Target, the HTH hxlR-type domain-containing protein from Gammaproteobacteria: MDLVLIIVWQLSQGSATFRELQQRCEKISPSLLNTRLKELKALKLVESTPNGYQLTVTGQALFSIVAPLEEWSYKWASQIKKDNV

Starting nanobody (VHH): QVQLVESGGGLVQAGGSLRLSCAASGFTFSDHNMHWYRQAPGKEREWVAAISKSGDDTHYADSVKGRFTISRDNAKNTVYLQMNSLKPEDTAVYYCNVDIKRKGEPGRKYWGQGTQVTVSA

In silico complex, binder last:
Amino acid sequence: MDLVLIIVWQLSQGSATFRELQQRCEKISPSLLNTRLKELKALKLVESTPNGYQLTVTGQALFSIVAPLEEWSYKWASQIKKDNV
Amino acid sequence: QVQLVESGGGLVQAGGSLRLSCAASGFTFSDHNMHWYRQAPGKEREWVAAISKSGDDTHYADSVKGRFTISRDNAKNTVYLQMNSLKPEDTAVYYCNVDIKRKGEPGRKYWGQGTQVTVSA
Repeated sequence: MDLVLIIVWQLSQGSATFRELQQRCEKISPSLLNTRLKELKALKLVESTPNGYQLTVTGQALFSIVAPLEEWSYKWASQIKKDNV
Repeated sequence: QVQLVESGGGLVQAGGSLRLSCAASGFTFSDHNMHWYRQAPGKEREWVAAISKSGDDTHYADSVKGRFTISRDNAKNTVYLQMNSLKPEDTAVYYCNVDIKRKGEPGRKYWGQGTQVTVSA
């Protein structure tokens, strides 16, 4: 899963500091995480608060579209694996 | 302690309208984005609408866009959901929701007890 989608997914579970995101993403480069957070903020999908990063209302709307698609993708991939002869 | 109390649900005929309210306490309401979710029997809870802390930005699920309006009154610590042109498929328990992160703690999502909306054909 792409790091951008992982960050959005983690923040959909609740806001988190840089360090908390780093821990949840296990051994992620601090420079890569920082770059992706800057990109997400520039896209207005993530915002900073005094207590950490959180999804904007736009970011939450995106997650609500993506989450059902991920579930659909799992079912589709599972179907292909069953039919693989 | 964080408390969210939904009200305004009830039984209404298709095509009718309801206005839901959510009274919030135990946190600084004006610093937080607010959300509405709903859960129909036997289904997973689904996101319905969101409003930014200032009230300037709103978003809606496609299934309710154009029919529902989210609003807030920061002086009253209350978020609203105006539901127009109701359909039987809107039948669900409606929940308001907030994500709160306190210093030194993981962010948490808080939910009200919910208010039942039933739309008859």

The site had two main patches. In one, target Glu47 and a helix bearing Val57, Thr58, Gln60, Ala61 and Ser64 met the nanobody's CDR1, CDR2 and framework Trp47. In the other, CDR3 lay against target Ser12 through Ala16, with Glu20 and Asn51 alongside. Numbering is sequential along each chain and follows no antibody scheme. All structures and binding effects described here were computed, and none was measured experimentally.

## Candidate 1: S52T+R102K

In the starting design, the first lead, CDR2 Ser52 rested against target Val57, while CDR3 Arg102 only grazed target Asn51. The pair was predicted to diminish binding sharply, and no reliable pose emerged. Threonine's extra methyl group may have crowded Val57, although the effects of the two replacements could not be separated.

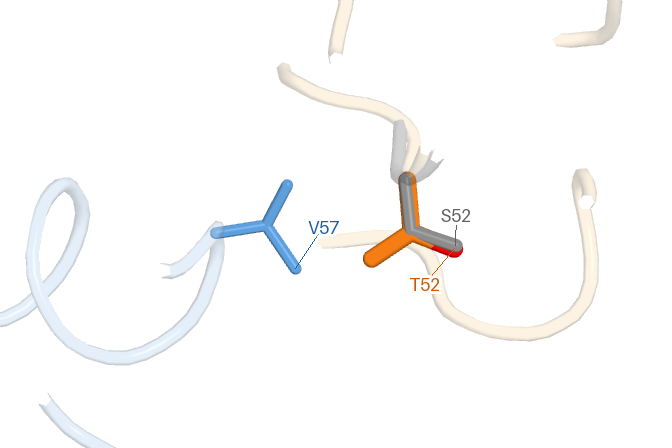
S52T beside target Val57, overlaid on the earlier design's pose, with the old side chain gray, the new one orange and target residues blue. Dashes in these pictures mark polar contacts in a single prediction; the description keeps to bonds found in a majority of the models.

## Candidate 2: P106I+K109R

Within CDR3, Pro106 brushed target Glu20, and Lys109 hydrogen-bonded to the backbone of target Ser12 while leaning on Gln13. This candidate underperformed badly in silico and could not be placed with confidence. Removing proline may have loosened the loop, or arginine's broad guanidinium group may have fitted poorly where lysine's compact amine had reached the backbone.

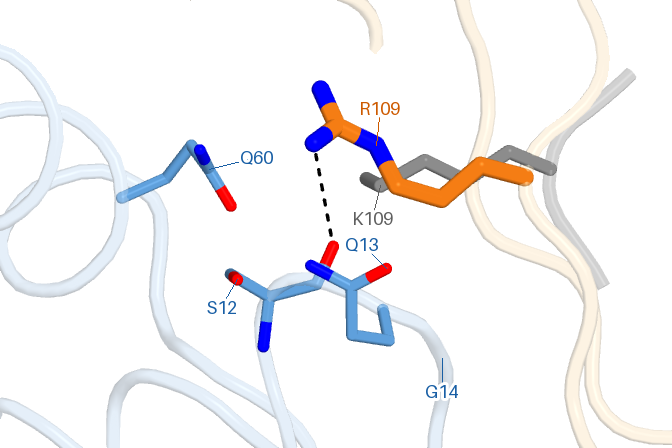
K109R with target Ser12, Gln13, Gly14 and Gln60.

## Candidate 3: K101R+K103E

CDR3 Lys101 lay across target Ser15, Ala16 and Asn51, with a salt bridge to Glu20 and a backbone hydrogen bond to Asn51. Its neighbour Lys103 had only marginal contact with Asn51. The result was a large predicted loss, with no dependable pose. Arginine kept the charge at 101 but changed the shape, and glutamate brought negative charge to a loop facing acidic Glu20. Either might have been responsible.

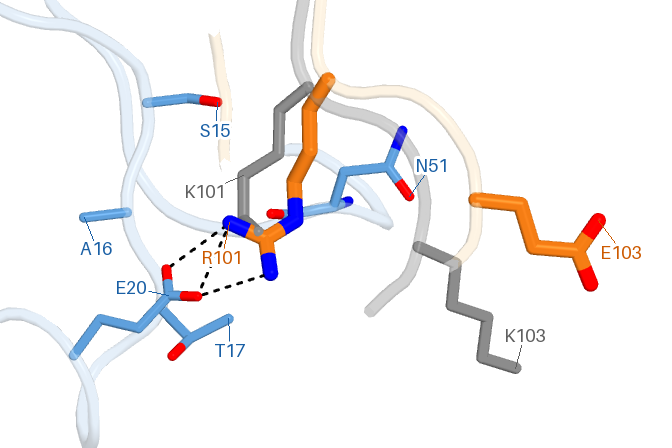
K101R and K103E with target Ser15, Ala16, Thr17, Glu20 and Asn51.

## Candidate 4: K101L+G107N

These replacements involved Lys101, the partner of target Glu20, and CDR3 Gly107, whose backbone hydrogen-bonded to that of target Ser15. The modelled interaction became much stronger, and this candidate became the current lead.

Leu101 kept the packing and the backbone bond to Asn51, and also reached target Thr17. Asn107 made no consistent contact, but binder Arg108 took over both the bond to the Ser15 backbone and the salt bridge to Glu20, while Lys109 added contact with target Gly14. The loop apparently reorganized so that leucine supplied nonpolar packing and arginine supplied the charge. Neither replacement was tested alone.

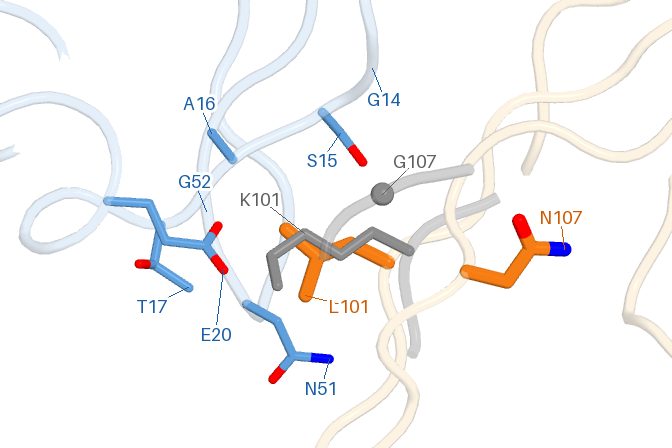
K101L and G107N with target Gly14 through Thr17, Glu20, Asn51 and Gly52.

## Candidate 5: I100L+K109H

CDR3 Ile100 scarcely met target Ser15, whereas Lys109 bonded to the Ser12 backbone and rested on Gln13 and Gly14. Together the replacements were expected to hurt considerably. Leu100 remained peripheral, and His109 retained the Ser12 bond and Gln13 contact but lost Gly14. Binder Leu101 also slipped off target Thr17. A small shift of the loop was plausible, though these modest differences did not fully explain so large a drop.

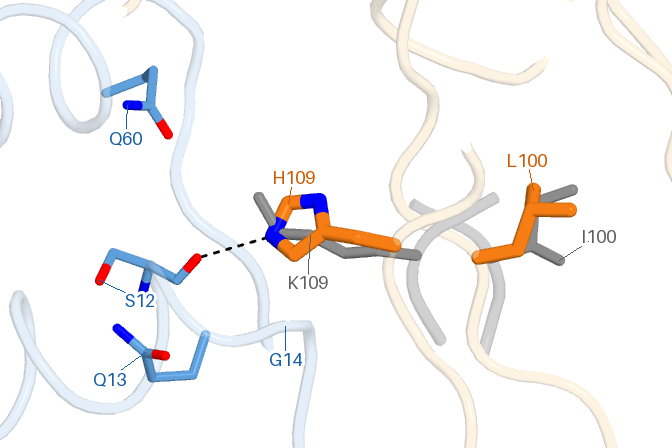
K109H and I100L with target Ser12, Gln13, Gly14 and Gln60.

## Candidate 6: H35L+D57M

CDR1 His35 sat against target Gln60, and CDR2 Asp57 just reached target Val57. Relative to the current lead, the modelled interaction got weaker. Leu35 still met Gln60, and Met57 now packed against Val57, so the contacts offered no clear explanation. Histidine may have suited the polar glutamine better than leucine did.

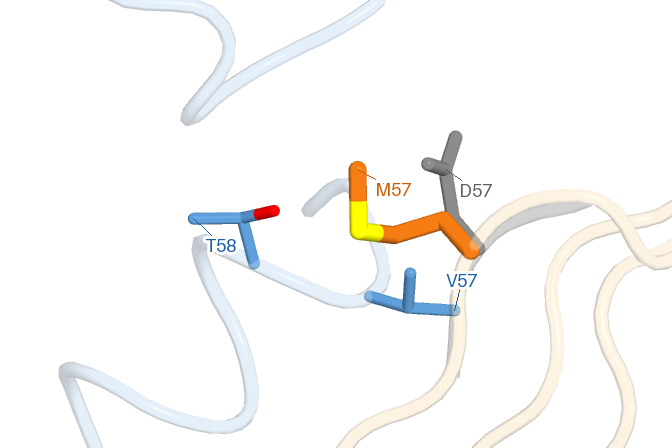
D57M beside target Val57 and Thr58.

## Candidate 7: N33I+D99N

CDR1 Asn33 hydrogen-bonded to target Glu47 and touched Val57. CDR3 Asp99 lay against target Gly14 and Ser15, bonding to both the backbone and side chain of the serine. A steep predicted loss followed, and the pose became uncertain. Isoleucine cannot donate a side-chain hydrogen bond to Glu47, and asparagine is a weaker acceptor than aspartate, so either patch could have suffered.

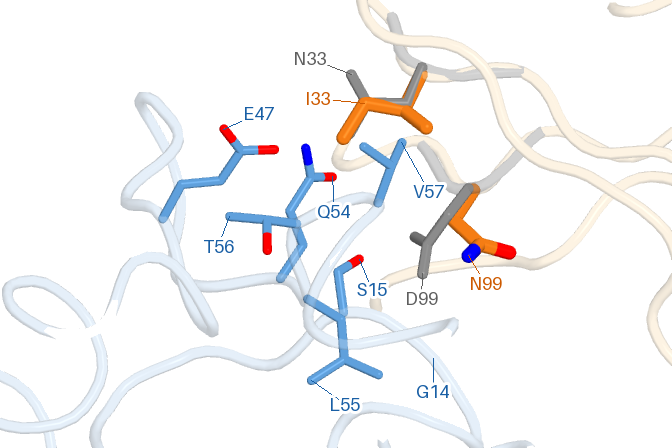
D99N and N33I overlaid on the earlier design's pose, with target Gly14, Ser15, Glu47 and Gln54 through Val57.

## Candidate 8: H59L+L101H

CDR2 His59 contacted target Val57, Thr58 and Ala61 and hydrogen-bonded to Thr58. Leu101 covered target Ser15 through Thr17 and Asn51. In silico, this candidate fell far below the current lead, without a trustworthy pose. A rigid, polar imidazole may have been a poor substitute for leucine at 101, or leucine's shape may have fitted the helix badly at 59.

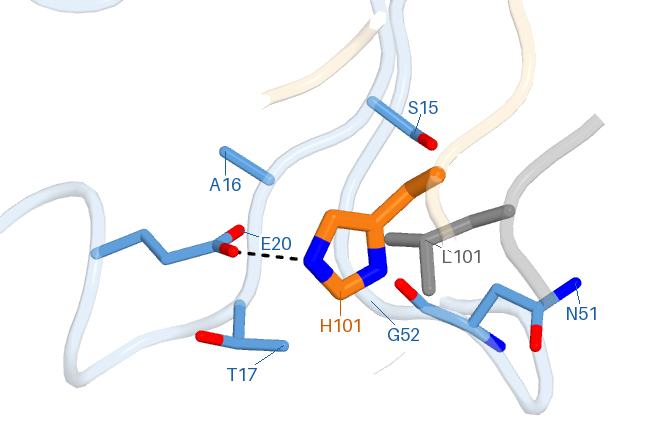
L101H with target Ser15, Ala16, Thr17, Glu20, Asn51 and Gly52.

## Candidate 9: I51Y+H59V

In CDR2, Ile51 only skimmed target Val57, while His59 lay along the helix and bonded to target Thr58. The pair was predicted to boost binding and was carried forward, with K101L+G107N, in the current lead.

Tyr51 remained at the margin. Val59 gave up Thr58 but kept Val57 and Ala61, showing that the hydrogen bond was dispensable in this setting. Compact valine plausibly matched these small nonpolar side chains, though an indirect contribution from tyrosine could not be excluded.

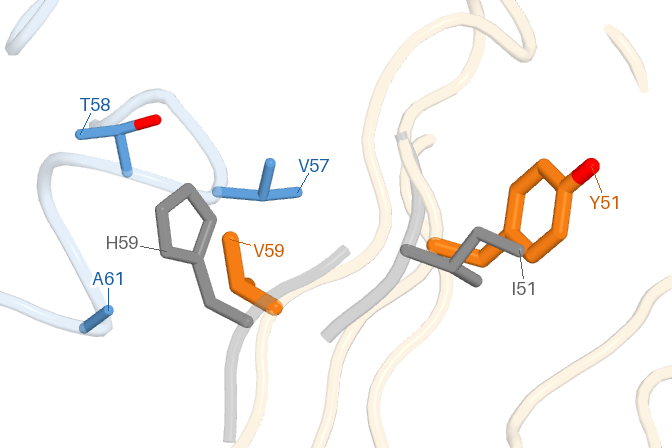
H59V and I51Y with target Val57, Thr58 and Ala61.

## Candidate 10: N33R+R102E

Binder Asn33 bonded to target Glu47 beside Val57, and Arg102 lay at the fringe of target Asn51. Predicted binding diminished greatly, and no convincing pose was found. Although arginine could in principle pair with Glu47, it may have been too long for the space. The charge reversal at 102 may also have disturbed CDR3.

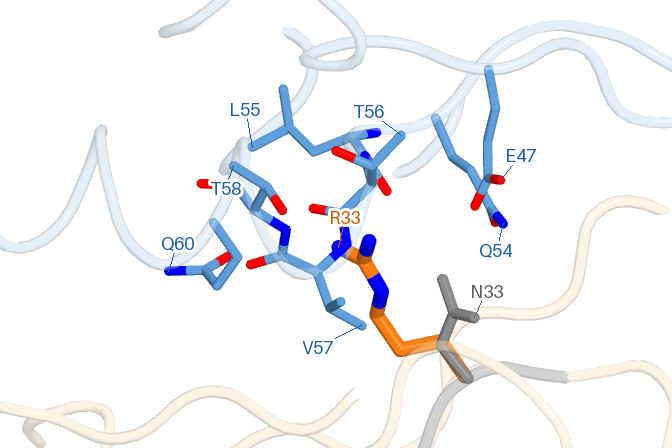
N33R overlaid on the earlier design's pose, with target Glu47, Gln54 through Thr58 and Gln60.

## Candidate 11: Y51F+R108N

Binder Tyr51 had little contact with target Val57. Arg108 touched target Gly14, bonded to the Ser15 backbone and paired with Glu20, despite the like charge of target Arg24 nearby. This candidate underperformed the current lead in silico.

Phe51 stayed marginal. Asn108 bonded to both the backbone and side chain of Ser15 but lost Gly14 and the salt bridge, and binder Leu101 left target Thr17. The added hydrogen bond probably did not make up for the ion pair, although the missing tyrosine hydroxyl might also have mattered.

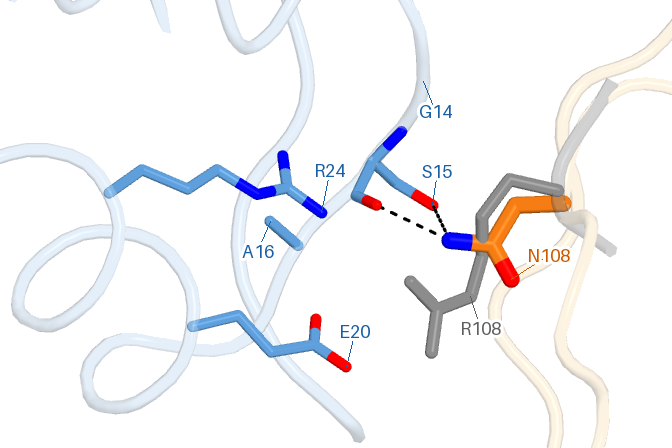
R108N with target Gly14, Ser15, Ala16, Glu20 and Arg24.

## Candidate 12: V59H+D99N

Binder Val59 rested on target Val57 and Ala61, and Asp99 engaged target Gly14 and Ser15. The modelled interaction became far weaker, with no well-defined pose. Earlier leads had docked with His59, whereas D99N had also appeared in candidate 7. Suspicion therefore fell mainly on the loss of the carboxylate that bonded to Ser15.

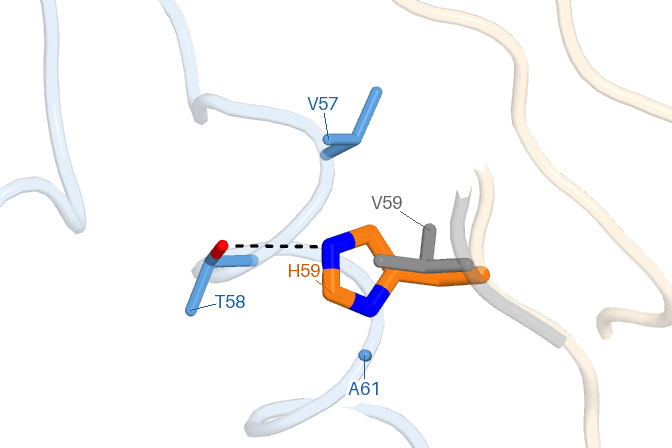
V59H with target Val57, Thr58 and Ala61.

## Candidate 13: N33D+D99L

Here the replacements fell on binder Asn33 and Asp99, the hydrogen-bond partners of target Glu47 and Ser15, respectively. They were expected to hurt severely, and the complex could not be modelled reliably. Aspartate at 33 would probably repel Glu47, while leucine at 99 has no polar side-chain group to offer Ser15.

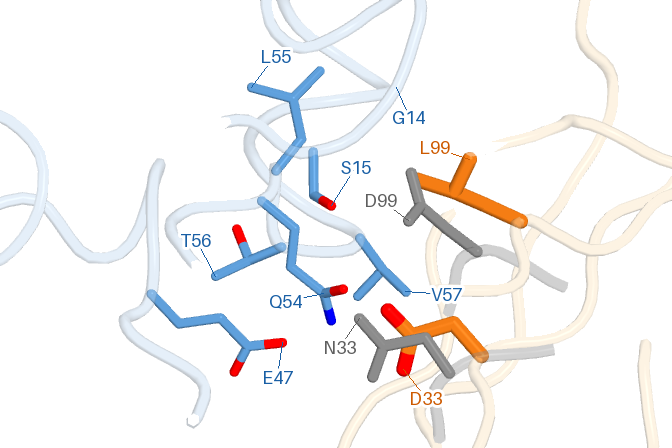
N33D and D99L with target Gly14, Ser15, Glu47 and Gln54 through Val57.

## Candidate 14: H35R+S52G

Binder His35 and Ser52 lay against target Gln60 and Val57, respectively. Replacing both brought a large predicted loss and left the pose unresolved. Arginine may have been too long to fit against the helix, while glycine removed the side chain next to Val57 and could have made CDR2 more flexible.

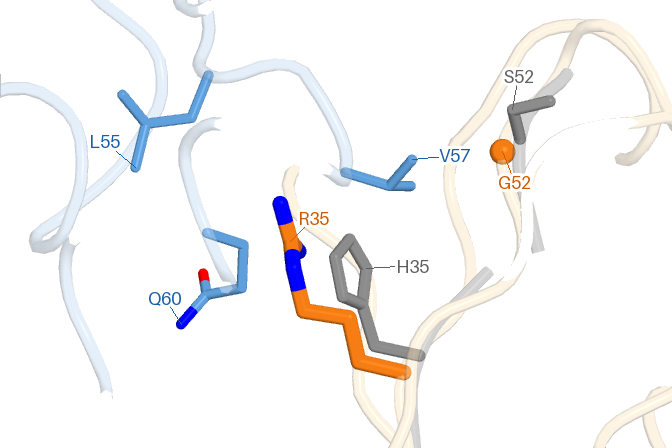
H35R and S52G with target Leu55, Val57 and Gln60.

## Candidate 15: N33G+R108Y

Binder Asn33 linked target Glu47 and Val57, while Arg108 spanned target Gly14, Ser15 and Glu20. The candidate underperformed by a wide margin in silico and yielded no credible pose. Glycine left no side chain for Glu47, and tyrosine could not form a salt bridge with Glu20, so both patches may have lost polar support.

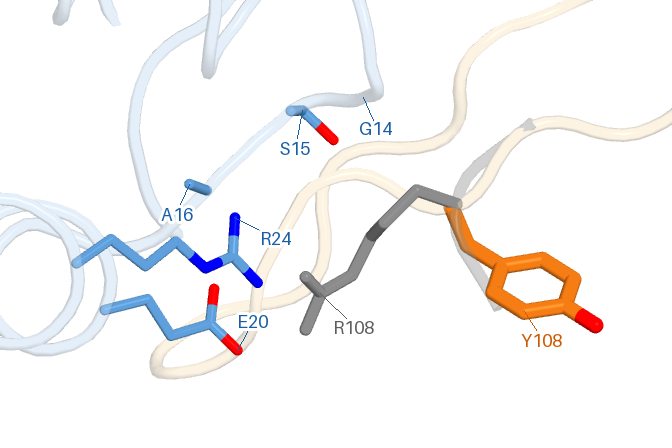
R108Y overlaid on the earlier design's pose, with target Gly14, Ser15, Ala16, Glu20 and Arg24.

## Candidate 16: N33V+K109T

The original side chains hydrogen-bonded to the target, Asn33 to Glu47 and Lys109 to the Ser12 backbone. This combination was predicted to diminish binding heavily, and its placement remained uncertain. Valine might have suited target Val57 but could not bond to Glu47, and threonine was probably too short to reach Ser12.

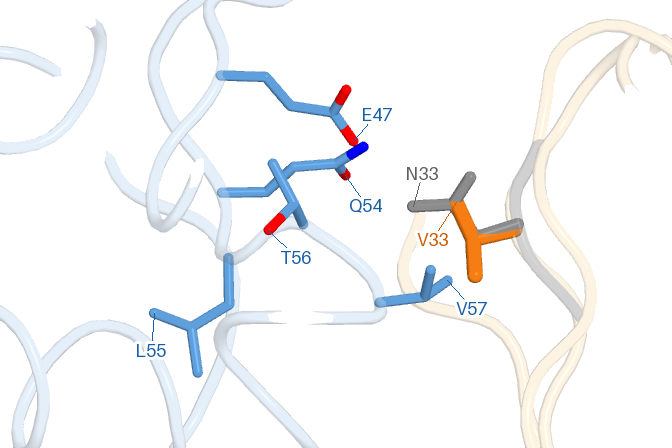
N33V overlaid on the earlier design's pose, with target Glu47 and Gln54 through Val57.

## What the predictions favored

Candidate 9, carrying I51Y+H59V+K101L+G107N, was the best overall. It far outperformed the starting nanobody in silico, and its interface was modelled with confidence.

Final sequence: QVQLVESGGGLVQAGGSLRLSCAASGFTFSDHNMHWYRQAPGKEREWVAAYSKSGDDTVYADSVKGRFTISRDNAKNTVYLQMNSLKPEDTAVYYCNVDILRKGEPNRKYWGQGTQVTVSA

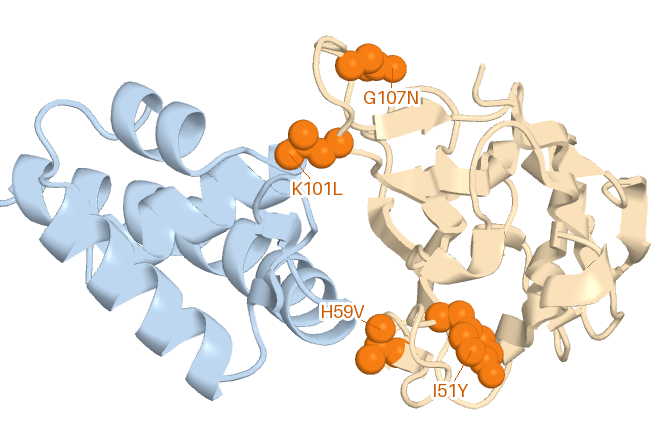
The final complex, with the target pale blue, the nanobody pale orange and side chains that differ from the start shown as orange spheres.

Along the target helix, the predictions favored compact binder residues around Val57 and Ala61, namely Ala50, Ser52 and Val59. Binder Trp47 covered target Gln60, Ala61 and Ser64, and His35 also met Gln60. Target Glu47 appeared to need a small, neutral hydrogen-bond donor at binder position 33, since every candidate that replaced this asparagine incurred a large predicted loss.

In CDR3, the predictions favored the carboxylate of Asp99 for target Ser15 and the aliphatic Leu101 over Ser15 through Thr17 and Asn51. Long, basic side chains completed the patch, with Arg108 reaching target Glu20 and the Ser15 backbone, and Lys109 reaching the Ser12 backbone. Binder Tyr51 and Asn107 came with the predicted gains but made little direct contact.

The models argued against replacing binder Asn33, Asp99 or Lys109, even with similar residues, and against leaving target Glu20 without a positive partner. Because all replacements came in pairs, these position-specific preferences remained inferences.